The target is a type II toxin-antitoxin system VapC family toxin from Adlercreutzia, possibly a single domain of it.

Target sequence: MTQEHPVLLLDTNIWMDNYFAHRPFCQESRELIAYAIEENLTLAYAATSTKDLFFLASSELKRLARQAAGSLSEESARACSSLAWGFLQNMTEIAVAVPVGEPQIWLATHYRGLHEDYEDDLILAAAESSKADYLVTNDKALFGKASIPTFTSPDMLAYFAMQNPAAGL

Starting binder: RRRRFSFFFFFSDEFIEIALAVIELFLPAFLNDDDKEVDEDDRRQLLEQLREIVERLLESTDNPELRERGEKIREKLDEKEEELDER

Backbone model:
């Protein structure tokens, strides 16, 4: 069965770019996600990205708050976690989870001969087992390791702009 | 470019209400002007982040009460950002 809507698997760093204004590629990530929704592409995340996004987002919000106020109260820390829950909920509502269970873990441990970074191997396993059409990441270590087309967010936008000039990218 | 206005309703109104209340409650603590130890760039970075959050919440609701609260918070953030730019 051939899927009619291409699957775009976004690595956790792309989701972080989407939610954090100070990151250099925030705009590109936001535009890419908006494009995918508008063009009916399927946005996806590896199931492990739920844990990673929550941890990284809550930690980053706490860092920003601490730096801006000079300290971080328990109340402010709880506020940061509440906002990170919102980011997580948003991701799970606009995208679909790709499984990371026993088959993907088995694949990731066998990728070790190609790439030592276990977290990267999990993303590669998720992308390949779900038959994602594209993997989007800012982690250059994944380039050349994946068996599917892999792009940064700016390059993914440029690719879509050439394929669909009417989209106004 | 023409801005696409899209209501995907990514956040429930219940969550939006909680998030706006959280931001309202902690906005003075996040933006303490009297602390000379705090770098202006660090404050600008937080303001940018809070603005991004508020924009996403406003995109998620048509509820006029929630929109009014979010717009007031955005206004306060704009005022603080302008104050930093004048320095």
């Amino acid at each position: 069965m051939t899927q009619e809507h291409p699957v775009l698997l976004l690595d956790t760093n792309i989701w972080m770019d989407n939610y954090f204004a100070h990151r250099p590629f925030c705009q590109e990530s936001r535009e890419l996600i908006a494009y995918a929704i508008e063009e009916n592409l399927t946005l996806a995340y590896a199931a492990t990205s739920t844990k990673d996004l929550f941890f990284l987002a809550s930690s980053e919000l706490k860092r920003l708050a601490r730096q801006a106020a000079g300290s971080l109260s328990e109340e402010s820390a709880r506020a940061c976690s509440s906002l990170a829950w919102g980011f997580l909920q948003n991701m799970t509502e606009i995208a679909v989870a790709v499984p990371v269970g026993e088959p993907q873990i088995w694949l990731a441990t066998h990728y070790r001969g190609l790439h030592e970074d276990y977290e990267d191997d999990l993303i590669l396993a998720a992308a390949e087992s779900s038959k994602a059409d594209y993997l989007v990441t800012n982690d250059k270590a994944l380039f050349g390791k994946a068996s599917i087309p892999t792009f940064t967010s700016p390059d993914m936008l440029a690719y879509f702009a050439m394929q669909n000039p009417a989209a106004g990218l | 470019r023409r801005r696409r206005f899209s209501f995907f309703f990514f956040f429930s109104d219940e969550f939006i209400e909680i998030a706006l209340a959280v931001i309202e409650l902690f906005l003075p603590a996040f933006l303490n002007d009297d602390d000379k130890e705090v770098d202006e760039d660090d404050r600008r970075q937080l303001l940018e982040q809070l603005r991004e959050i508020v924009e996403r919440l406003l995109e998620s609701t048509d509820n006029p009460e929630l929109r009014e609260r979010g717009e007031k918070i955005r206004e306060k953030l704009d005022e603080k950002e302008e104050e930093l730019d004048e320095r």

All structures and outcomes here come from computer predictions, and none is a laboratory measurement.

Step 1 changes the binder's F to L at position 26, in its first helix. Predicted affinity increases. The old ring lies against target E75 and A79, whereas leucine keeps A79 and meets S76, leaving neighbouring binder L25 to pick up E75. The smaller side chain probably fits more easily against these short target residues. This design becomes the current lead.

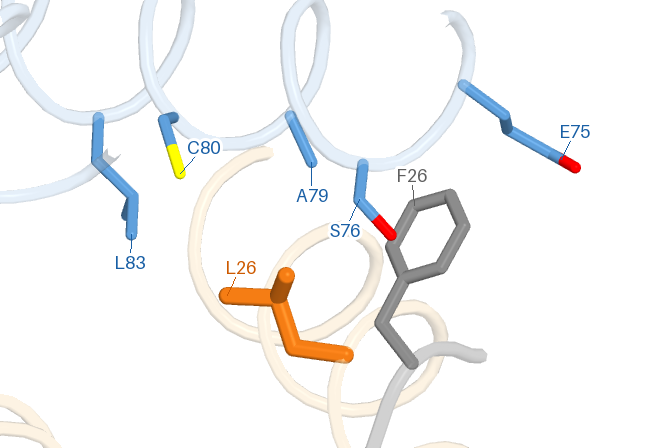
F to L at binder position 26 near target E75, S76 and A79, with the old side chain gray, the new one orange and target residues blue. Only one of the repeated predictions is pictured each time, with dashes for its possible hydrogen bonds; the text follows the consensus of the predictions, so the two can differ.

Step 2 combines A to P at position 29, D to I at 33, L to Q at 46 and Q to R at 49. The variant is predicted to bind far more weakly, and no reliable complex emerges. Binder A29 and D33 only graze the target, but the other two residues are well engaged from the second helix. L46 rests on target L64, A65 and A68, while Q49 hydrogen bonds to the backbone of target Y19 and A21. Putting a polar group on that greasy patch, or replacing a well-placed amide with a long cation, could each be costly. The edits are dropped.

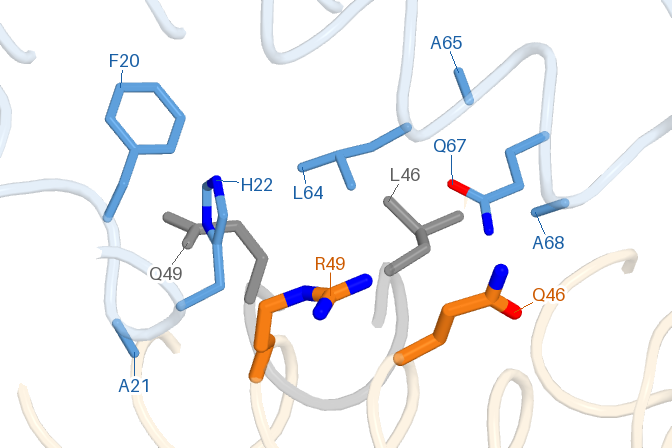
Q to R at binder position 49 and L to Q at 46, near target F20, A21, L64 and A68.

Step 3 tries F to L at positions 8 and 10, L to K at 25 and A to P at 29. Together they are predicted to diminish binding. In the binder's N-terminal loop, F8 covers target A34, I37 and E38, and F10 makes a backbone hydrogen bond to target N90. Both leucines merely brush the surface. Binder K25 still touches target E75 but forms no salt bridge, and P29 loses the alanine's faint contact. A loosened loop is a plausible cause, and the current lead stays.

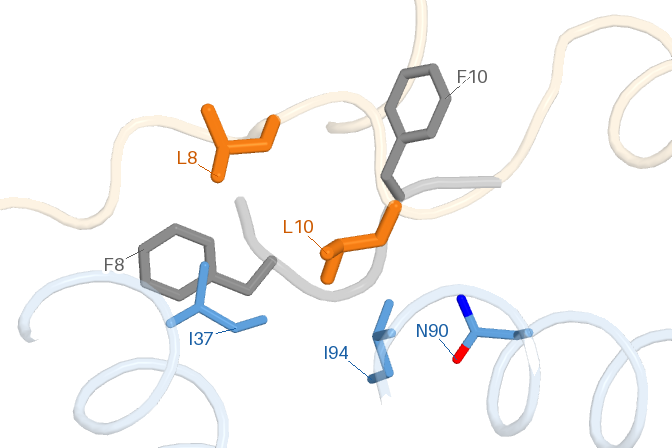
F to L at binder positions 8 and 10 near target I37, N90 and I94, with the old binder laid onto the new pose.

Step 4 makes F to K at position 9, Q to Y at 45, Q to F at 49 and E to Q at 52. Predicted affinity decreases sharply, leaving no trustworthy binding mode. Phenylalanine cannot make binder Q49's side-chain hydrogen bonds, and neutralising E52 removes the charge that pairs with target R30. The edits also replace binder F9, which lies on target N18, R30 and I33, and put a large ring where Q45 meets target H22 and L64. Any of these might contribute, and none is kept.

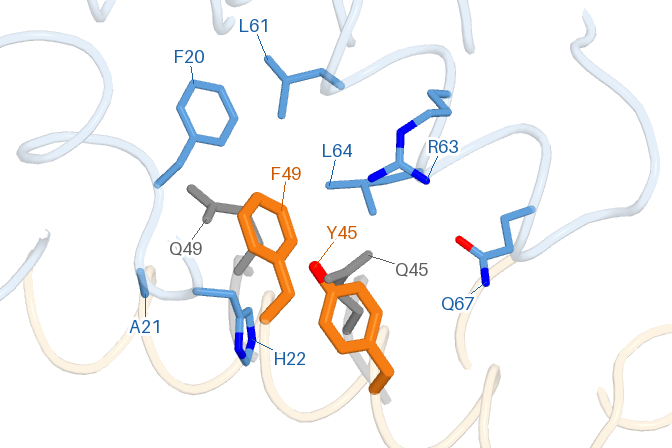
Q to F at binder position 49 and Q to Y at 45, near target F20, A21, H22 and L64.

Step 5 brings F to Y at position 15, L to P at 25, L to V at 26 and L to Q at 46. This set is predicted to diminish binding greatly, and the binder cannot be placed with confidence. Proline may distort the first helix just where it meets target E75, and valine has less reach toward target S76 and A79. Tyrosine adds a hydroxyl to the ring over target G86. Glutamine at 46 has now appeared in two heavy losses, though never alone. The current lead is unchanged.

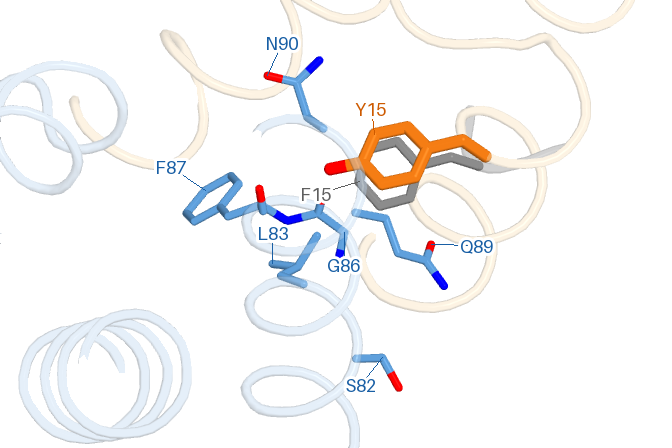
F to Y at binder position 15 near target L83, G86 and Q89, with the variant laid onto the earlier design's pose.

In step 6 the edits are F to Y at position 5, F to E at 8, L to A at 46 and Q to L at 49. Binding is predicted to be much weaker. Binder L49 touches target H22 and L64 but makes no hydrogen bonds, A46 no longer reaches target A65, and E8 leaves the surface. The binder shifts, bringing its Y5 and F10 onto target I37 while its L25 and Q45 lose their contacts. The new contacts apparently cannot replace the old anchors, and the variant is discarded.

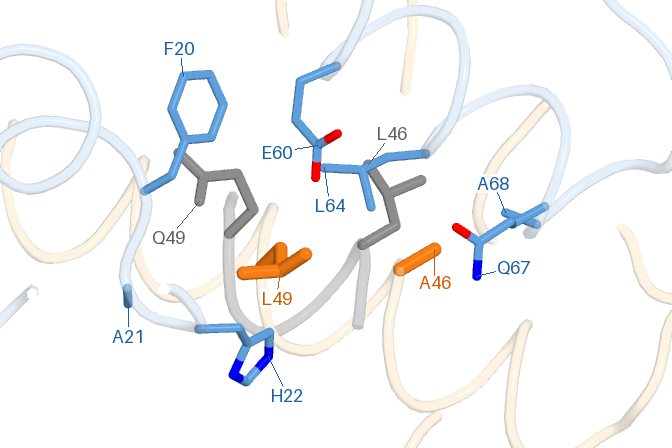
Q to L at binder position 49 and L to A at 46, near target A21, H22, L64 and A68.

Step 7 pairs F to Y at position 11 with F to Q at 15. Predicted affinity decreases steeply, with no dependable docking. In the current lead, binder F11 leans on target N90 and F15 covers target G86. Glycine has no side chain, so it leaves an exposed patch of helix that a nonpolar group can cover. Making both binder residues more polar may weaken this region, but their effects cannot be separated, and the pair is set aside.

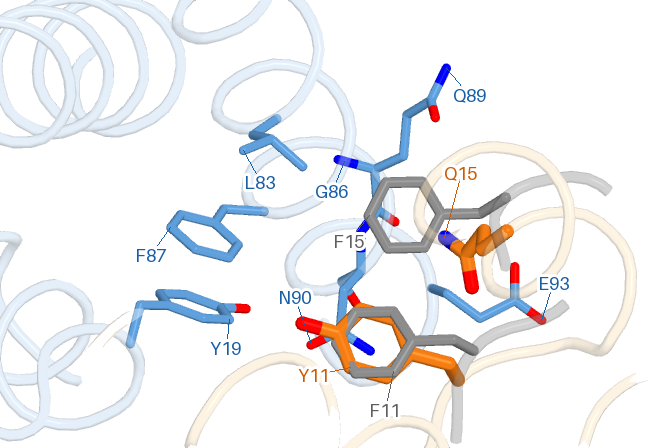
F to Y at binder position 11 and F to Q at 15, near target G86, Q89 and N90.

Step 8 changes L to F at position 25 and A to G at 29. The result is predicted to bind more weakly and is not kept. Binder F25 still meets target E75 and G29 still skims target A69, so the contacts offer no explanation. Glycine's tendency to destabilise helices is one possibility.

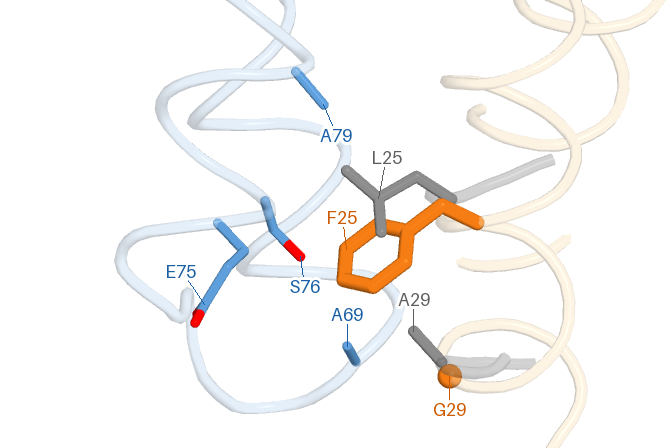
L to F at binder position 25 and A to G at 29, near target A69, E75 and S76.

Step 9 introduces F to S at position 10, E to S at 48, R to K at 56 and E to K at 59. A large decrease in affinity is predicted, and the placement becomes uncertain. Binder R56 hydrogen bonds to the backbone of target N18 despite lying near positive R30, and lysine may keep the repulsion without that bond. Removing two acids makes the second helix more positive still. Serine at 10 could also loosen the loop at target N90. The current lead stands.

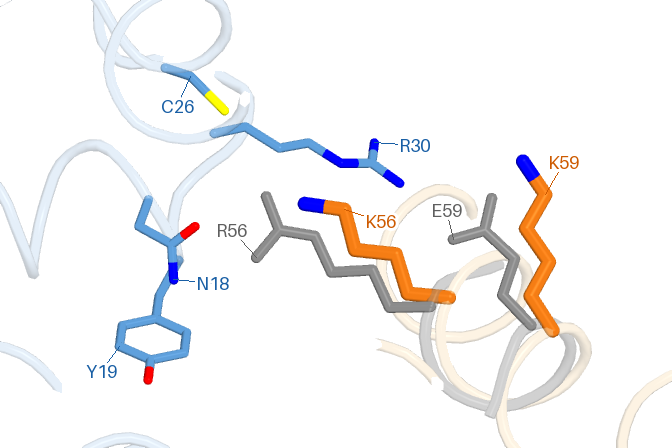
R to K at binder position 56 and E to K at 59, near target N18, Y19 and R30, with the variant laid onto the earlier design's pose.

Step 10 applies V to A at position 22, L to V at 25, Q to I at 45 and E to D at 52. The variant is predicted to bind far more tightly. Binder A22 retains target A79 and L83, V25 adds target A79 to its E75 contact, and unedited I23 now reaches target L83. Smaller side chains may let the first helix settle more snugly. On the second helix, I45 offers a fully nonpolar surface to target H22 and L64, and D52 preserves the salt bridge to target R30. No single edit can claim the gain, and all four enter the current lead.

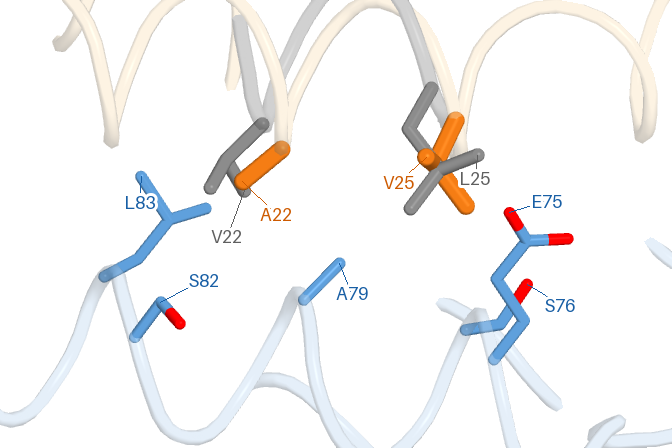
V to A at binder position 22 and L to V at 25, near target E75, A79 and L83.

Step 11 tests R to V at position 3, F to E at 7, L to E at 26 and D to N at 52. Predicted affinity decreases greatly, and no convincing complex forms. Binder R3 and F7 have little or no contact to lose. Glutamate at 26, however, would put a charge against target S76 and A79, close to acidic E75, and asparagine at 52 gives up the ion pair with target R30. Those two are the likelier causes, and the whole set is dropped.

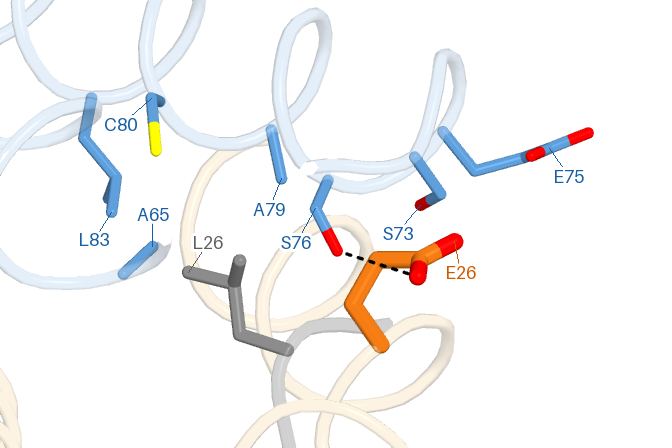
L to E at binder position 26, near target E75, S76, A79 and L83.

Step 12 makes F to Y at positions 9 and 15, A to S at 19 and D to E at 42. Predicted affinity is essentially unchanged. Binder E42 keeps target Q67 and reaches R63 for a new salt bridge, while Y15 moves from target G86 to Q89. Positions 9 and 19 remain marginal contacts. Exposed salt bridges often add little because water competes for both charges, which may apply here. The current lead is retained.

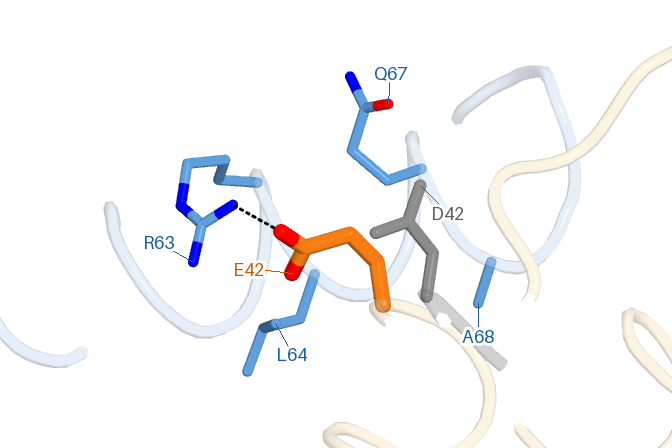
D to E at binder position 42, near target R63, L64 and Q67.

Step 13 combines F to Q at position 15 with A to M at 19. The pair is predicted to boost binding. Binder A19 hardly reaches target L83, but methionine's long, flexible chain spreads over L83, G86 and F87, and Q15 maintains the G86 contact. Filling this hydrophobic patch is the likely benefit, although neither edit is tested alone. Glutamine at 15 also appeared in step 7, so its effect seems to depend on the surrounding residues. Both edits join the current lead.

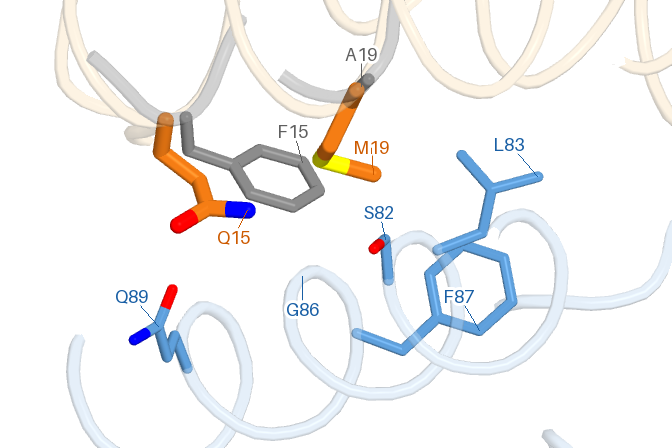
F to Q at binder position 15 and A to M at 19, near target L83, G86 and F87.

Step 14 tries L to Q at position 26, I to V at 45, L to F at 46 and E to W at 48. Binding is predicted to stay about the same. Binder Q26 trades target A79 and C80 for hydrogen bonds to S76, so a neutral polar residue can be accommodated here. F46 covers the same patch as leucine, and W48 adds target H22, but V45 loses target L64 and Q15 slips off G86. Gains and losses may cancel, and nothing is carried forward.

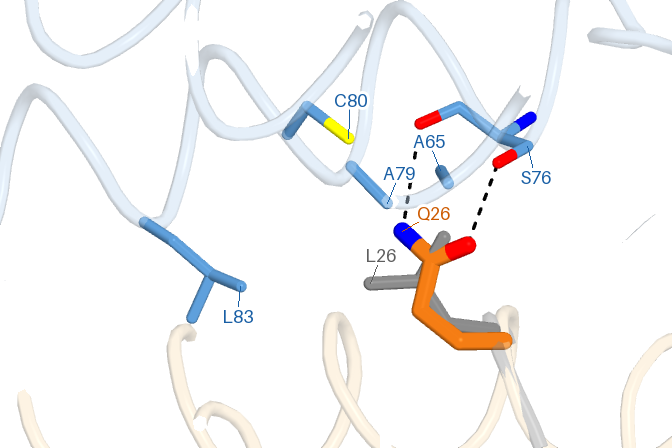
L to Q at binder position 26, near target S76, A79 and C80.

Step 15 is a single edit, F to Y at position 8. Predicted affinity holds roughly steady. The binder's ring leaves target I37 and only lightly brushes R30, I33, A34 and N90, suggesting that the I37 contact matters little in this design. The current lead keeps phenylalanine.

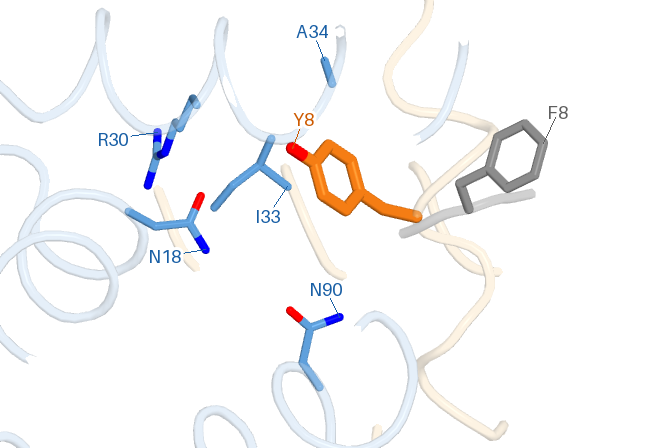
F to Y at binder position 8 near target R30, I33, A34 and N90, with the old binder laid onto the new pose.

Step 16 uses I to Q at position 18, L to W at 26, A to V at 29 and R to K at 56. This variant is predicted to bind more weakly. Binder Q18 gains hydrogen bonds to target S82, and W26 extends to target L61, A65 and L83, while positions 29 and 56 change little. Yet binder Q15 loses target G86 and L46 loses target A65. The bulky indole may prop the surfaces apart despite touching more residues itself. These edits are left behind.

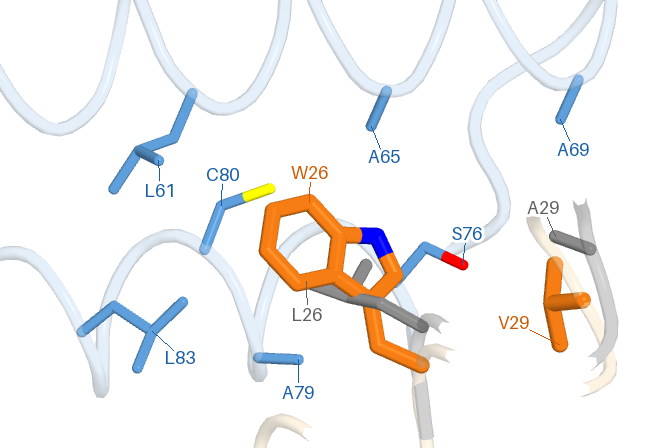
L to W at binder position 26 and A to V at 29, near target L61, A65, A69 and L83.

Step 17 changes F to T at position 9 and F to L at 11. No appreciable change in affinity is predicted. Binder T9 makes no lasting contact, and L11 keeps target N90 while exchanging G86 for Q89. Binder F7 moves onto target N18 and R30 and makes a backbone hydrogen bond to N90, so the loop seems to compensate by rearranging. The current lead stays as it is.

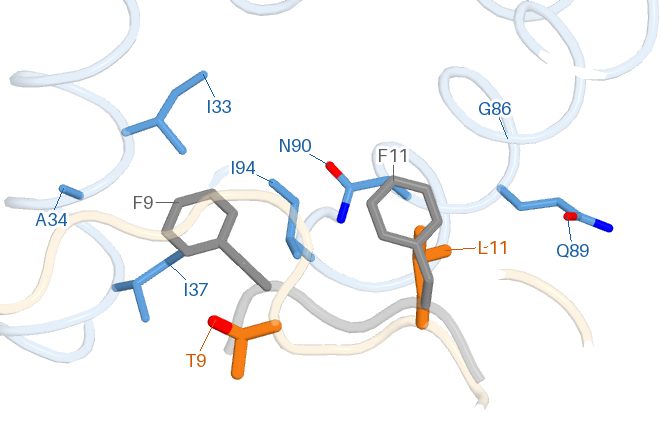
F to L at binder position 11 and F to T at 9, near target I37, G86, Q89 and N90.

Step 18 makes one edit, F to H at position 11. The variant is predicted to bind about as tightly as the current lead. Histidine leaves target G86 and N90 for E93, binder F7 settles on target A34 and I37, and binder F9 forms a backbone hydrogen bond to N90. Binder Q49 loses its touch on target L64. Again the loop appears to find a comparable arrangement, and the edit is not adopted.

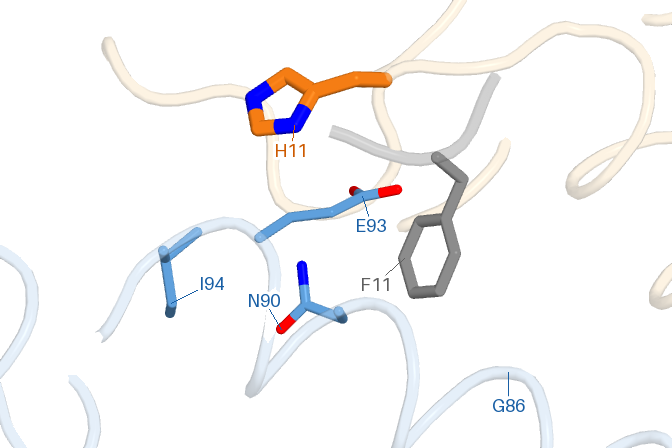
F to H at binder position 11, near target G86, N90 and E93.

The best design overall is the one from step 13, carrying the edits of steps 1, 10 and 13. It is predicted to bind far more tightly than the starting binder, with a confidently modelled interface.

Final binder: RRRRFSFFFFFSDEQIEIMLAAIEVLLPAFLNDDDKEVDEDDRRILLEQLRDIVERLLESTDNPELRERGEKIREKLDEKEEELDER

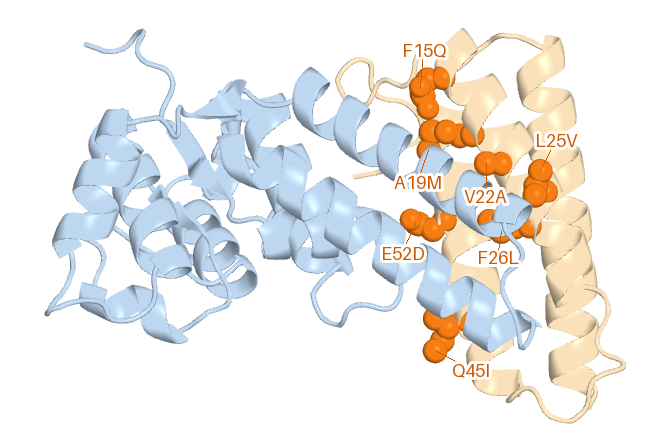
The whole final complex, with the target pale blue, the binder pale orange and side chains that differ from the start as orange spheres.

For this target, the predictions favor closely fitted nonpolar side chains along the helix running from E75 to F87. On the binder, that means compact A22 and V25 and medium-sized L26 around target A79, with the longer M19 reaching toward target L83, G86 and F87. In the second binder helix, they favor hydrophobic residues at 45 and 46 over target L64, and at 53 against L83 and F87. They also favor glutamine at 49 for the backbone of target Y19 and A21, and an acid at 52 for target R30. The N-terminal loop accepts several individual changes, although some combinations fare badly.

The changes to avoid are inferred mostly from grouped edits: replacing binder Q49, neutralising position 52, putting glutamine or alanine at 46, placing a charge or tryptophan at 26, and introducing proline or glycine into the first helix. Extra hydrogen bonds or salt bridges do not guarantee better predicted binding, especially when existing contacts are lost along the way.